Q: The target is holo-[acyl-carrier-protein] synthase from Candidatus Calescamantes bacterium: MMVKGVGIDIIRISRVEKVYSTHGERFLKRVFSDEEIRYILRSEAKFLERVASTFSAKEAVFKTIGMKRPIIFREIEIIRKPFPSVRIYGHTKDEALRKGIHQIFVSISHDGDLCITIAIAVG

The starting binder is a nanobody: QVQLVESGGGLVQAEGSLRLSCLVSGDRFDSFFPGWYRQAPGKQREFVARIDLFDEQDYADSVRGRFTISKDNSKKTLYLQMGSLQPEDTAVYYCRLGFGGTYWGQGTQVTVSS

Where does it sit?

A: On a mostly helical patch. All structures here, and all gains, losses and ties, are computed rather than measured. Numbering is sequential along each chain, with no antibody scheme.

In the binder's CDR1 loop, Asp30 meets target Glu25, and Phe33 meets target Leu41, Glu44 and Phe47. In CDR2, Leu53 and Phe54 cover target Ile37 and Leu41, while Glu56 pairs with target Arg38. In CDR3, Arg96 forms a salt bridge with target Glu44, and Phe99 lies against target Glu17, Tyr20, Phe47 and Leu48.

Q: Binder Leu53 rests on target Glu25, Ile37 and Leu41, while Gly98 and Gly100 graze target Glu44 and Leu48 respectively. Does the nanobody bind better with L53P/G98R/G100S?

A: Yes, better, by prediction, and this becomes the running best. Pro53 keeps target Leu41, Arg98 leans on target Glu44, and Ser100 hydrogen-bonds to target Glu17. Binder Phe54 shifts onto target Glu25, Leu28 and Lys29, while the Asp30 contact and Glu56 bridge disappear. Replacing glycines with polar side chains near acidic residues may help, but no swap is isolated.

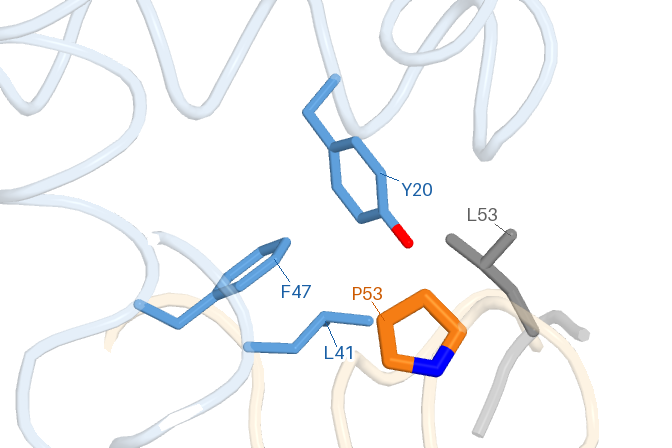
L53P near target Tyr20, Leu41 and Phe47, with the old binder laid onto the new pose (old side chain gray, new orange, target blue). Throughout, dashed lines are the polar contacts of just the one model drawn; some don't hold up in repeat predictions, and the text doesn't count them.

Q: Binder Arg28 touches target Ser21 and Thr22, hydrogen-bonding to the former's backbone; binder Ser31 and Glu56 have no steady partners. In which direction does R28S/S31F/E56I push binding?

A: Sharply downward, the prediction says. No reliable pose emerges, so losing the arginine's bond is only a possible cause.

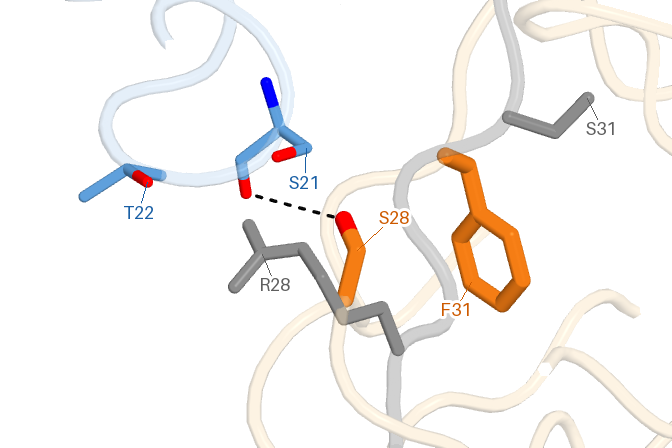
R28S and S31F beside target Ser21 and Thr22.

Q: I'm thinking about S31F/F99L, where binder Ser31 is unengaged and Phe99 now just brushes target Glu17 and Leu48. Worth it?

A: Probably not; binding is predicted to fall steeply. The binder cannot be placed with confidence, so contacts offer no explanation.

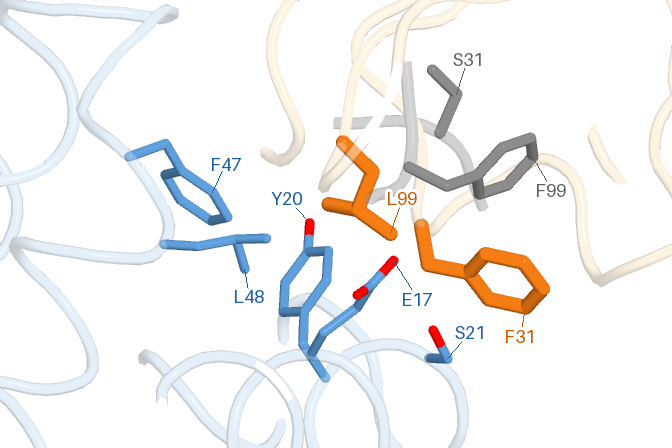
F99L and S31F with target Glu17, Tyr20, Ser21, Phe47 and Leu48.

Q: R28S/S31F changes the arginine on target Ser21 and Thr22 and the same free serine. In what direction, if any, would it move binding?

A: Far downward in the prediction, again with an uncertain pose. E56I is evidently not needed for such a loss.

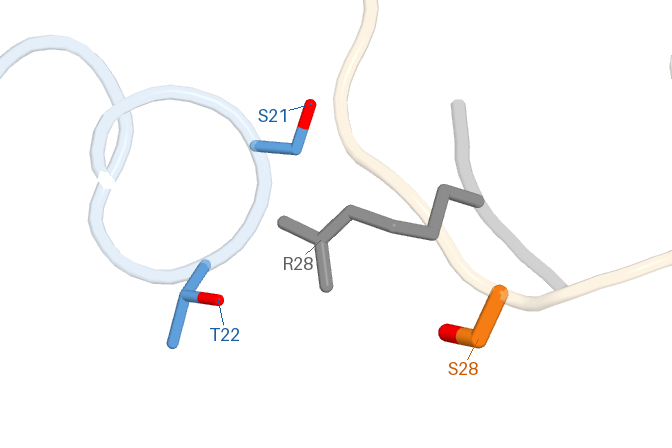
R28S near target Ser21 and Thr22, with the variant laid onto the earlier pose.

Q: Binder Phe32 has no lasting contact with the target. Is binding lost with F32K?

A: No, it's predicted to stay about level, and the swap is not kept. Lys32 finds no steady partner either, which may explain the tolerance, though binder Ser31 gains a backbone hydrogen bond to target Tyr20.

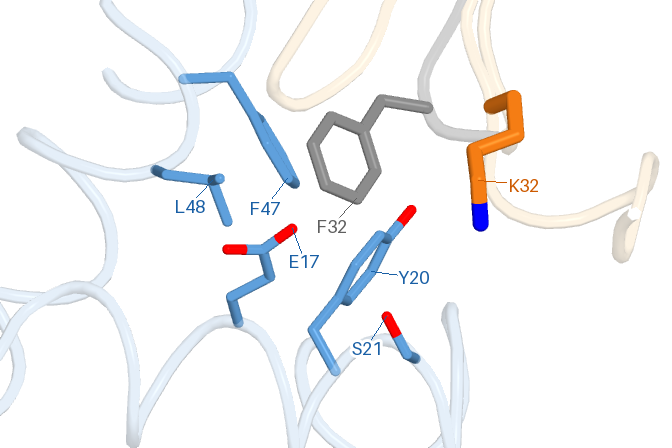
F32K with target Glu17, Tyr20, Ser21, Phe47 and Leu48.

Q: Binder Ser31 still lacks a partner in the running best. Is the variant with S31F alone a stronger binder?

A: No, it's predicted to be weaker, with no dependable pose. The loss is smaller than with R28S or F99L alongside, suggesting that each adds harm in that company.

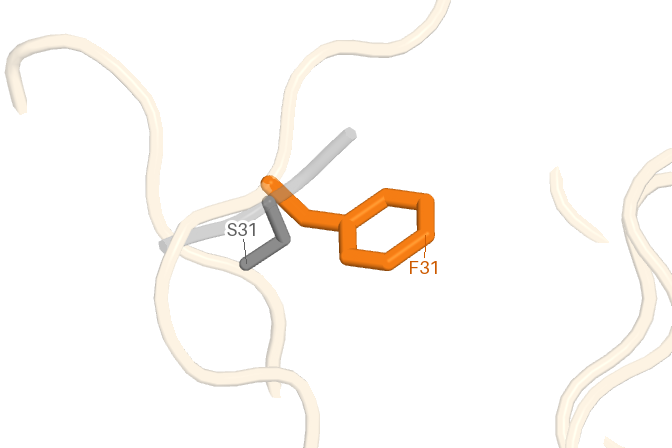
S31F, with no target residue close enough to draw.

Q: Binder Arg50 forms a salt bridge with target Glu44, and Phe54 lies across target Glu25, Leu28, Lys29, Ile37 and Leu41. Is binding better with R50N/F54N?

A: No, it's computed to be far worse, and the pose is unresolved. Asparagine supplies neither a positive charge nor a broad nonpolar face, so either swap could be responsible.

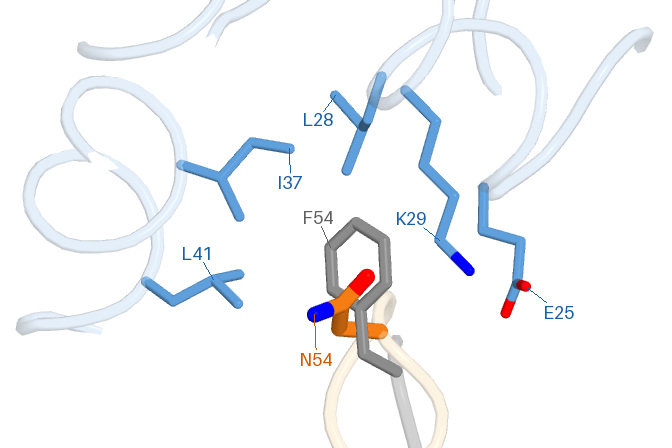
F54N among target Glu25, Leu28, Lys29, Ile37 and Leu41.

Q: F54G/F99H removes that same Phe54 ring and alters Phe99's light touch on target Glu17 and Leu48. In which direction does it push binding?

A: Steeply downward, as modelled, with no trustworthy placement. Both rounds removing Phe54 fare badly, hinting that its packing matters, though neither isolates it.

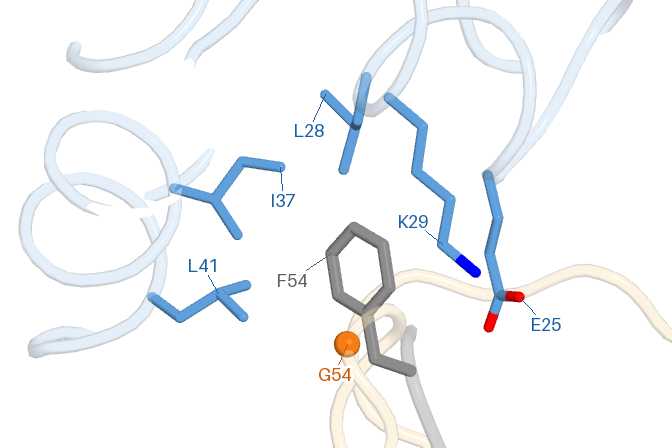
F54G among target Glu25, Leu28, Lys29, Ile37 and Leu41.

Q: How about F32K/F99L, replacing the binder's unengaged Phe32 and the Phe99 that skims target Glu17 and Leu48? Worth it?

A: Probably, yes. A gain is predicted, and both swaps join the running best. Leu99 nestles against target Glu17, Tyr20, Phe47 and Leu48, and Lys32 grazes target Ser21. Binder Ser31 gains the backbone bond to target Tyr20, and Arg98 reaches target Ala45. Since F32K alone is neutral, leucine's fit on this largely nonpolar patch probably drives the gain. It may depend on its neighbours, given the loss with S31F/F99L.

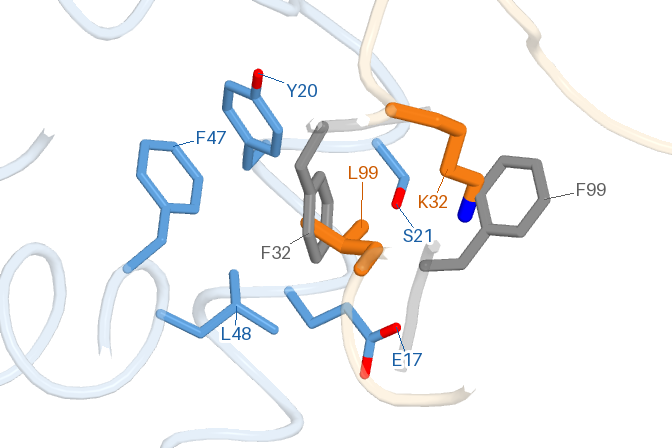
F99L and F32K with target Glu17, Tyr20, Ser21, Phe47 and Leu48.

Q: Binder Arg28 now bonds to the backbone of target Ser21 and Thr22, Arg96 pairs with target Glu44, and Leu99 covers that patch. In what direction, if any, would R28W/R96W/L99F move binding?

A: Downward, with a large predicted loss and no credible pose. Giving up hydrogen bonds, a salt bridge and leucine's fit could each contribute.

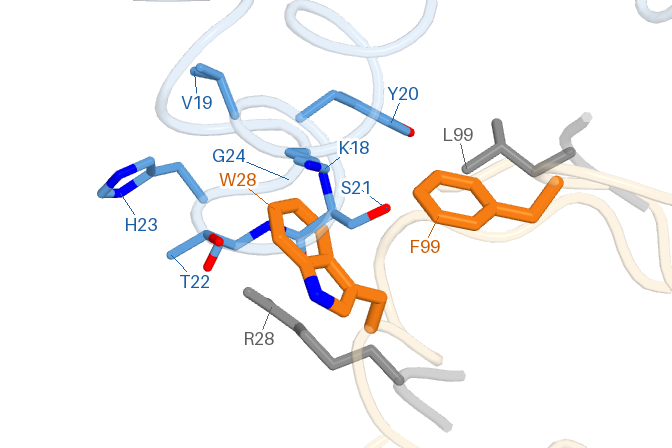
L99F and R28W with target Lys18 through Gly24, the variant laid onto the earlier pose.

Q: Binder Ser31 now rests on target Tyr20 and makes a backbone hydrogen bond to it. Is binding lost with S31F?

A: Yes, predicted binding declines. Phe31 only brushes target Tyr20, and binder Arg28 loses its hydrogen bonds, although Pro53 gains contact with target Leu41 and Phe47. The ring may displace CDR1 here.

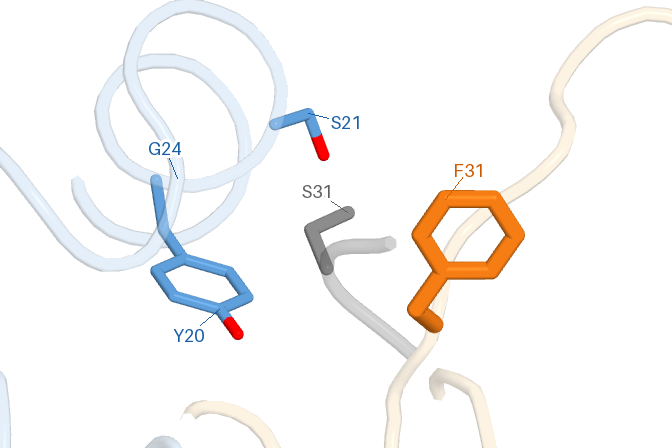
S31F beside target Tyr20, Ser21 and Gly24.

Q: Binder Asp52 just reaches target Leu41. Is the D52K variant a stronger binder than the running best?

A: Yes, stronger in the prediction, and it is carried forward. Lys52 still hardly touches that leucine, but binder Pro53 settles on target Leu41 and Phe47, and Phe54 adds a backbone hydrogen bond to target Glu25. Binder Ser31 loses its bond to target Tyr20, and Phe33 leaves target Leu41. Reversing the charge may suit a glutamate-bearing site, though no new salt bridge appears.

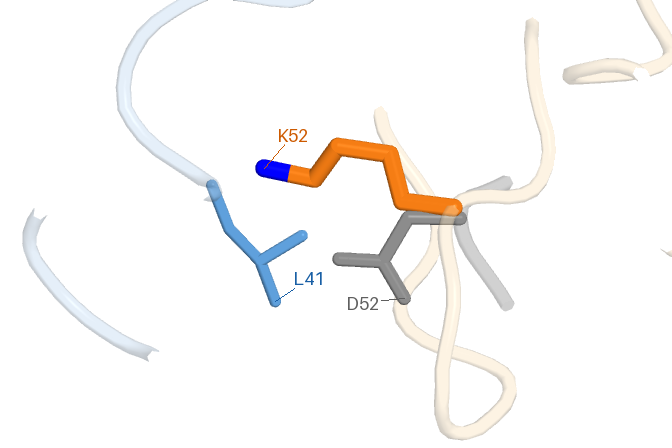
D52K beside target Leu41.

Q: Binder Ser31 still lies against target Tyr20. Does this version bind better with S31F?

A: No, worse, as computed. Phe31 holds no steady contact, and binder Arg98's added contact with target Glu44 apparently fails to compensate.

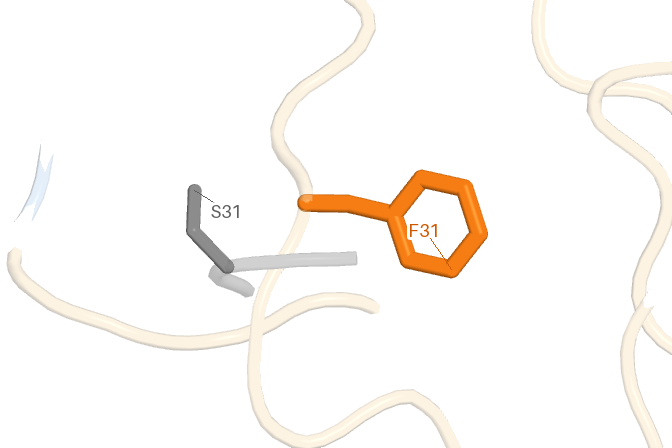
S31F, with the old binder laid onto the new pose and no target residue near enough to draw.

Q: Binder Arg28 bonds to target Thr22's backbone, Glu56 grazes target Leu41, and Ser100 hydrogen-bonds to target Glu17. In which direction does R28Q/E56D/S100D push binding?

A: Downward, by prediction. Gln28 rests on target Ser21, Asp56 has no partner, and Asp100 puts a negative charge against target Glu17. Repulsion and lost hydrogen bonds are both plausible causes.

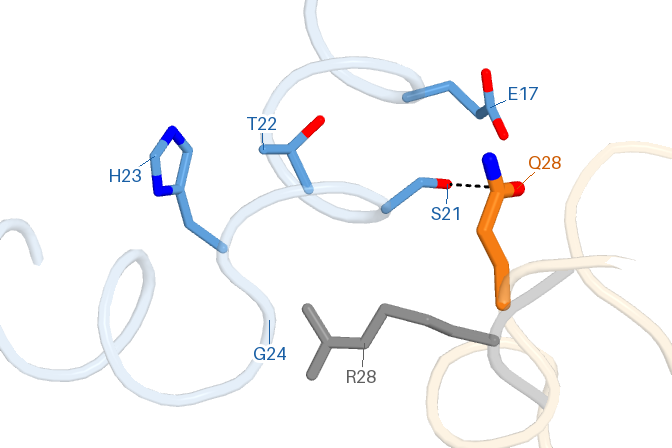
R28Q with target Glu17 and Ser21 through Gly24.

Q: I'm thinking about F33I, where binder Phe33 sits against target Glu44 and Phe47. Worth it?

A: Probably not; binding is predicted to fall sharply. Ile33 keeps target Glu44 but loses Phe47, suggesting that the contact between aromatic rings matters. A new backbone bond from binder Ser100 to target Glu17 does not offset the loss.

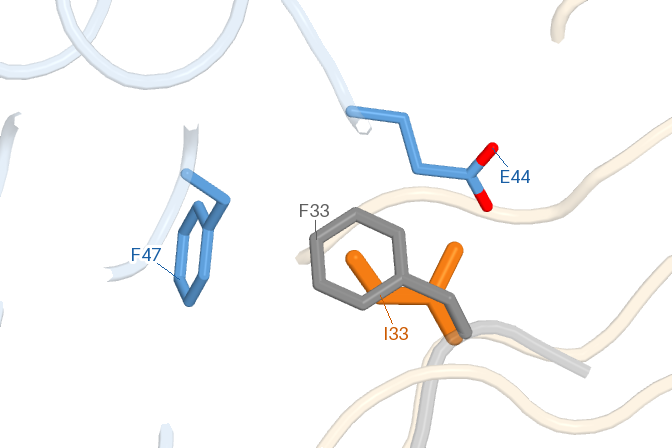
F33I beside target Glu44 and Phe47.

Q: Binder Leu99 contacts target Glu17, Tyr20, Phe47 and Leu48. In what direction, if any, would L99I move binding?

A: Downward, the prediction says. Ile99 merely skims target Glu17 and Leu48 and misses both aromatics. Isoleucine is the same size but branches nearer the backbone, so shape probably matters.

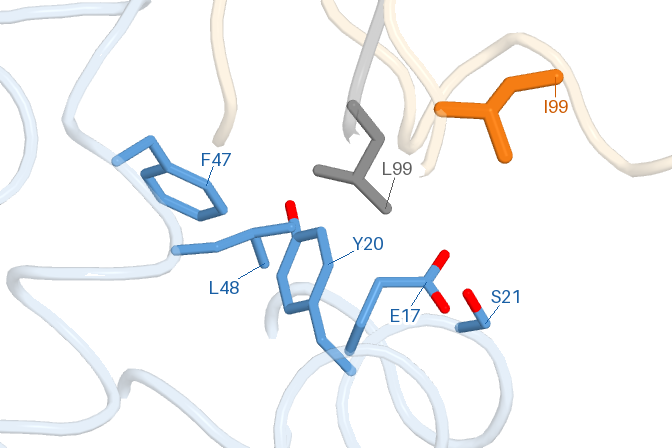
L99I with target Glu17, Tyr20, Ser21, Phe47 and Leu48.

Q: Binder Pro34 makes no consistent target contact. Is binding lost with P34V?

A: No, a gain is predicted, and the swap enters the running best. Val34 has no steady contact either, but binder Ser31 regains its backbone bond to target Tyr20 and hydrogen-bonds to target Glu25. Binder Pro53 also meets that glutamate, while the like-charged binder Asp55 no longer sits close to it. Leu99 leaves target Glu17. The effect looks indirect, perhaps because removing proline lets the loops resettle.

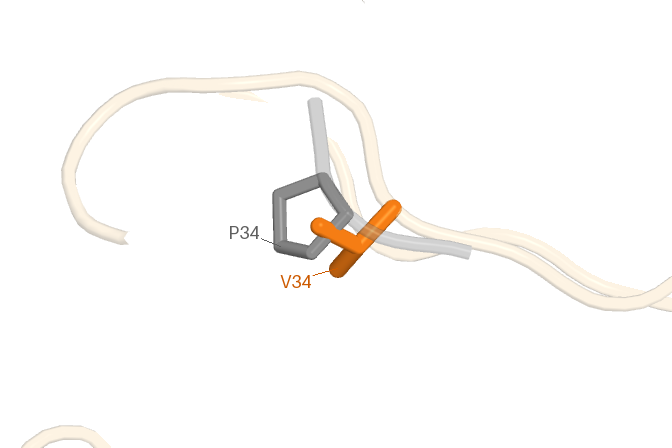
P34V, with no target residue close enough to draw.

Q: Binder Ser31 now holds target Tyr20 and Glu25, while Gly101 and Thr102 have no partners. Is S31F/G101R/T102V stronger than the running best?

A: No, about equivalent in the prediction, so it is not kept. Phe31 loses the target Glu25 bond but keeps the backbone bond and spreads over target Tyr20, Ser21, His23 and Gly24. Binder Phe54 gains target Leu41, while Arg101 and Val102 stay unengaged. The added packing may balance the lost bond.

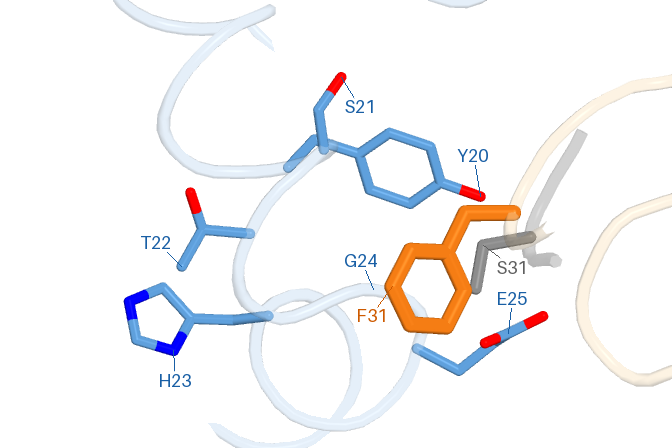
S31F beside target Tyr20 through Glu25.

Q: F29I/S31F changes the binder's unengaged Phe29 and that same serine on target Tyr20 and Glu25. Does it bind better?

A: No, it's predicted to be far worse. Neither new residue holds the target, although binder Lys32 reaches target Tyr20 and Phe54 reaches target Leu41. Losing serine's bonds, or any support Phe29 gives the loop, may be to blame.

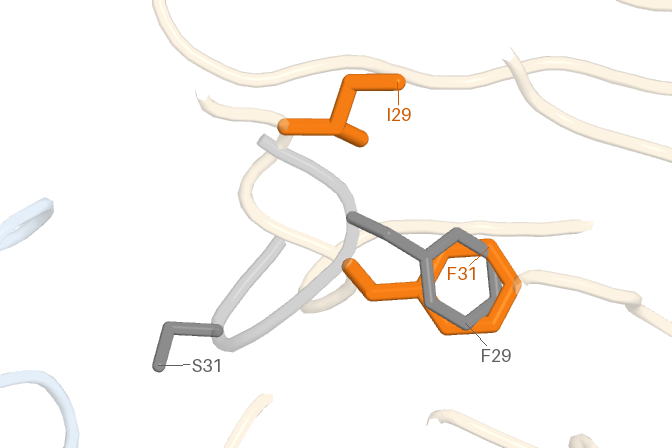
S31F and F29I, with the old binder laid onto the new pose and no target residue near enough to draw.

Q: Which design comes out best overall?

A: The one carrying F32K/P34V/D52K/L53P/G98R/F99L/G100S, with a confidently modelled interface and far better predicted binding than the start: QVQLVESGGGLVQAEGSLRLSCLVSGDRFDSKFVGWYRQAPGKQREFVARIKPFDEQDYADSVRGRFTISKDNSKKTLYLQMGSLQPEDTAVYYCRLRLSGTYWGQGTQVTVSS

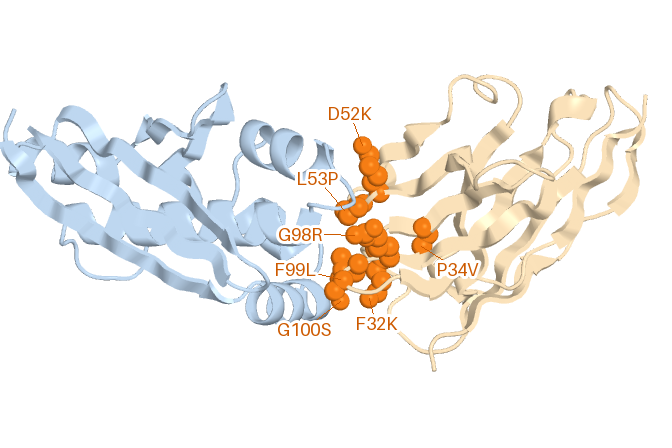
The whole final complex, with the target pale blue, the binder pale orange and side chains changed from the start as orange spheres.

Q: What does this target want from a binder?

A: The predictions favor well-shaped nonpolar contacts: an aromatic Phe33 against target Phe47, Leu99 against target Tyr20, Phe47 and Leu48, Pro53 on target Leu41 and Phe47, and Phe54 across target Glu25, Leu28, Lys29 and Ile37. Around these, they favor binder Arg50, Arg96 and Arg98 at target Glu44, and small hydrogen-bonding side chains, Ser31 and Ser100, at target Glu25 and Glu17. Support for the arginines, Pro53, Phe54 and Ser100 comes only from contacts and combined swaps. Binder Lys52 and Val34 seem to help indirectly.

They disfavor isoleucine at binder positions 33 and 99 and, less certainly, an acid at 100 or the replacement of Arg28. Phenylalanine at 31 lowers predicted binding whenever it comes alone, and at best breaks even with other swaps.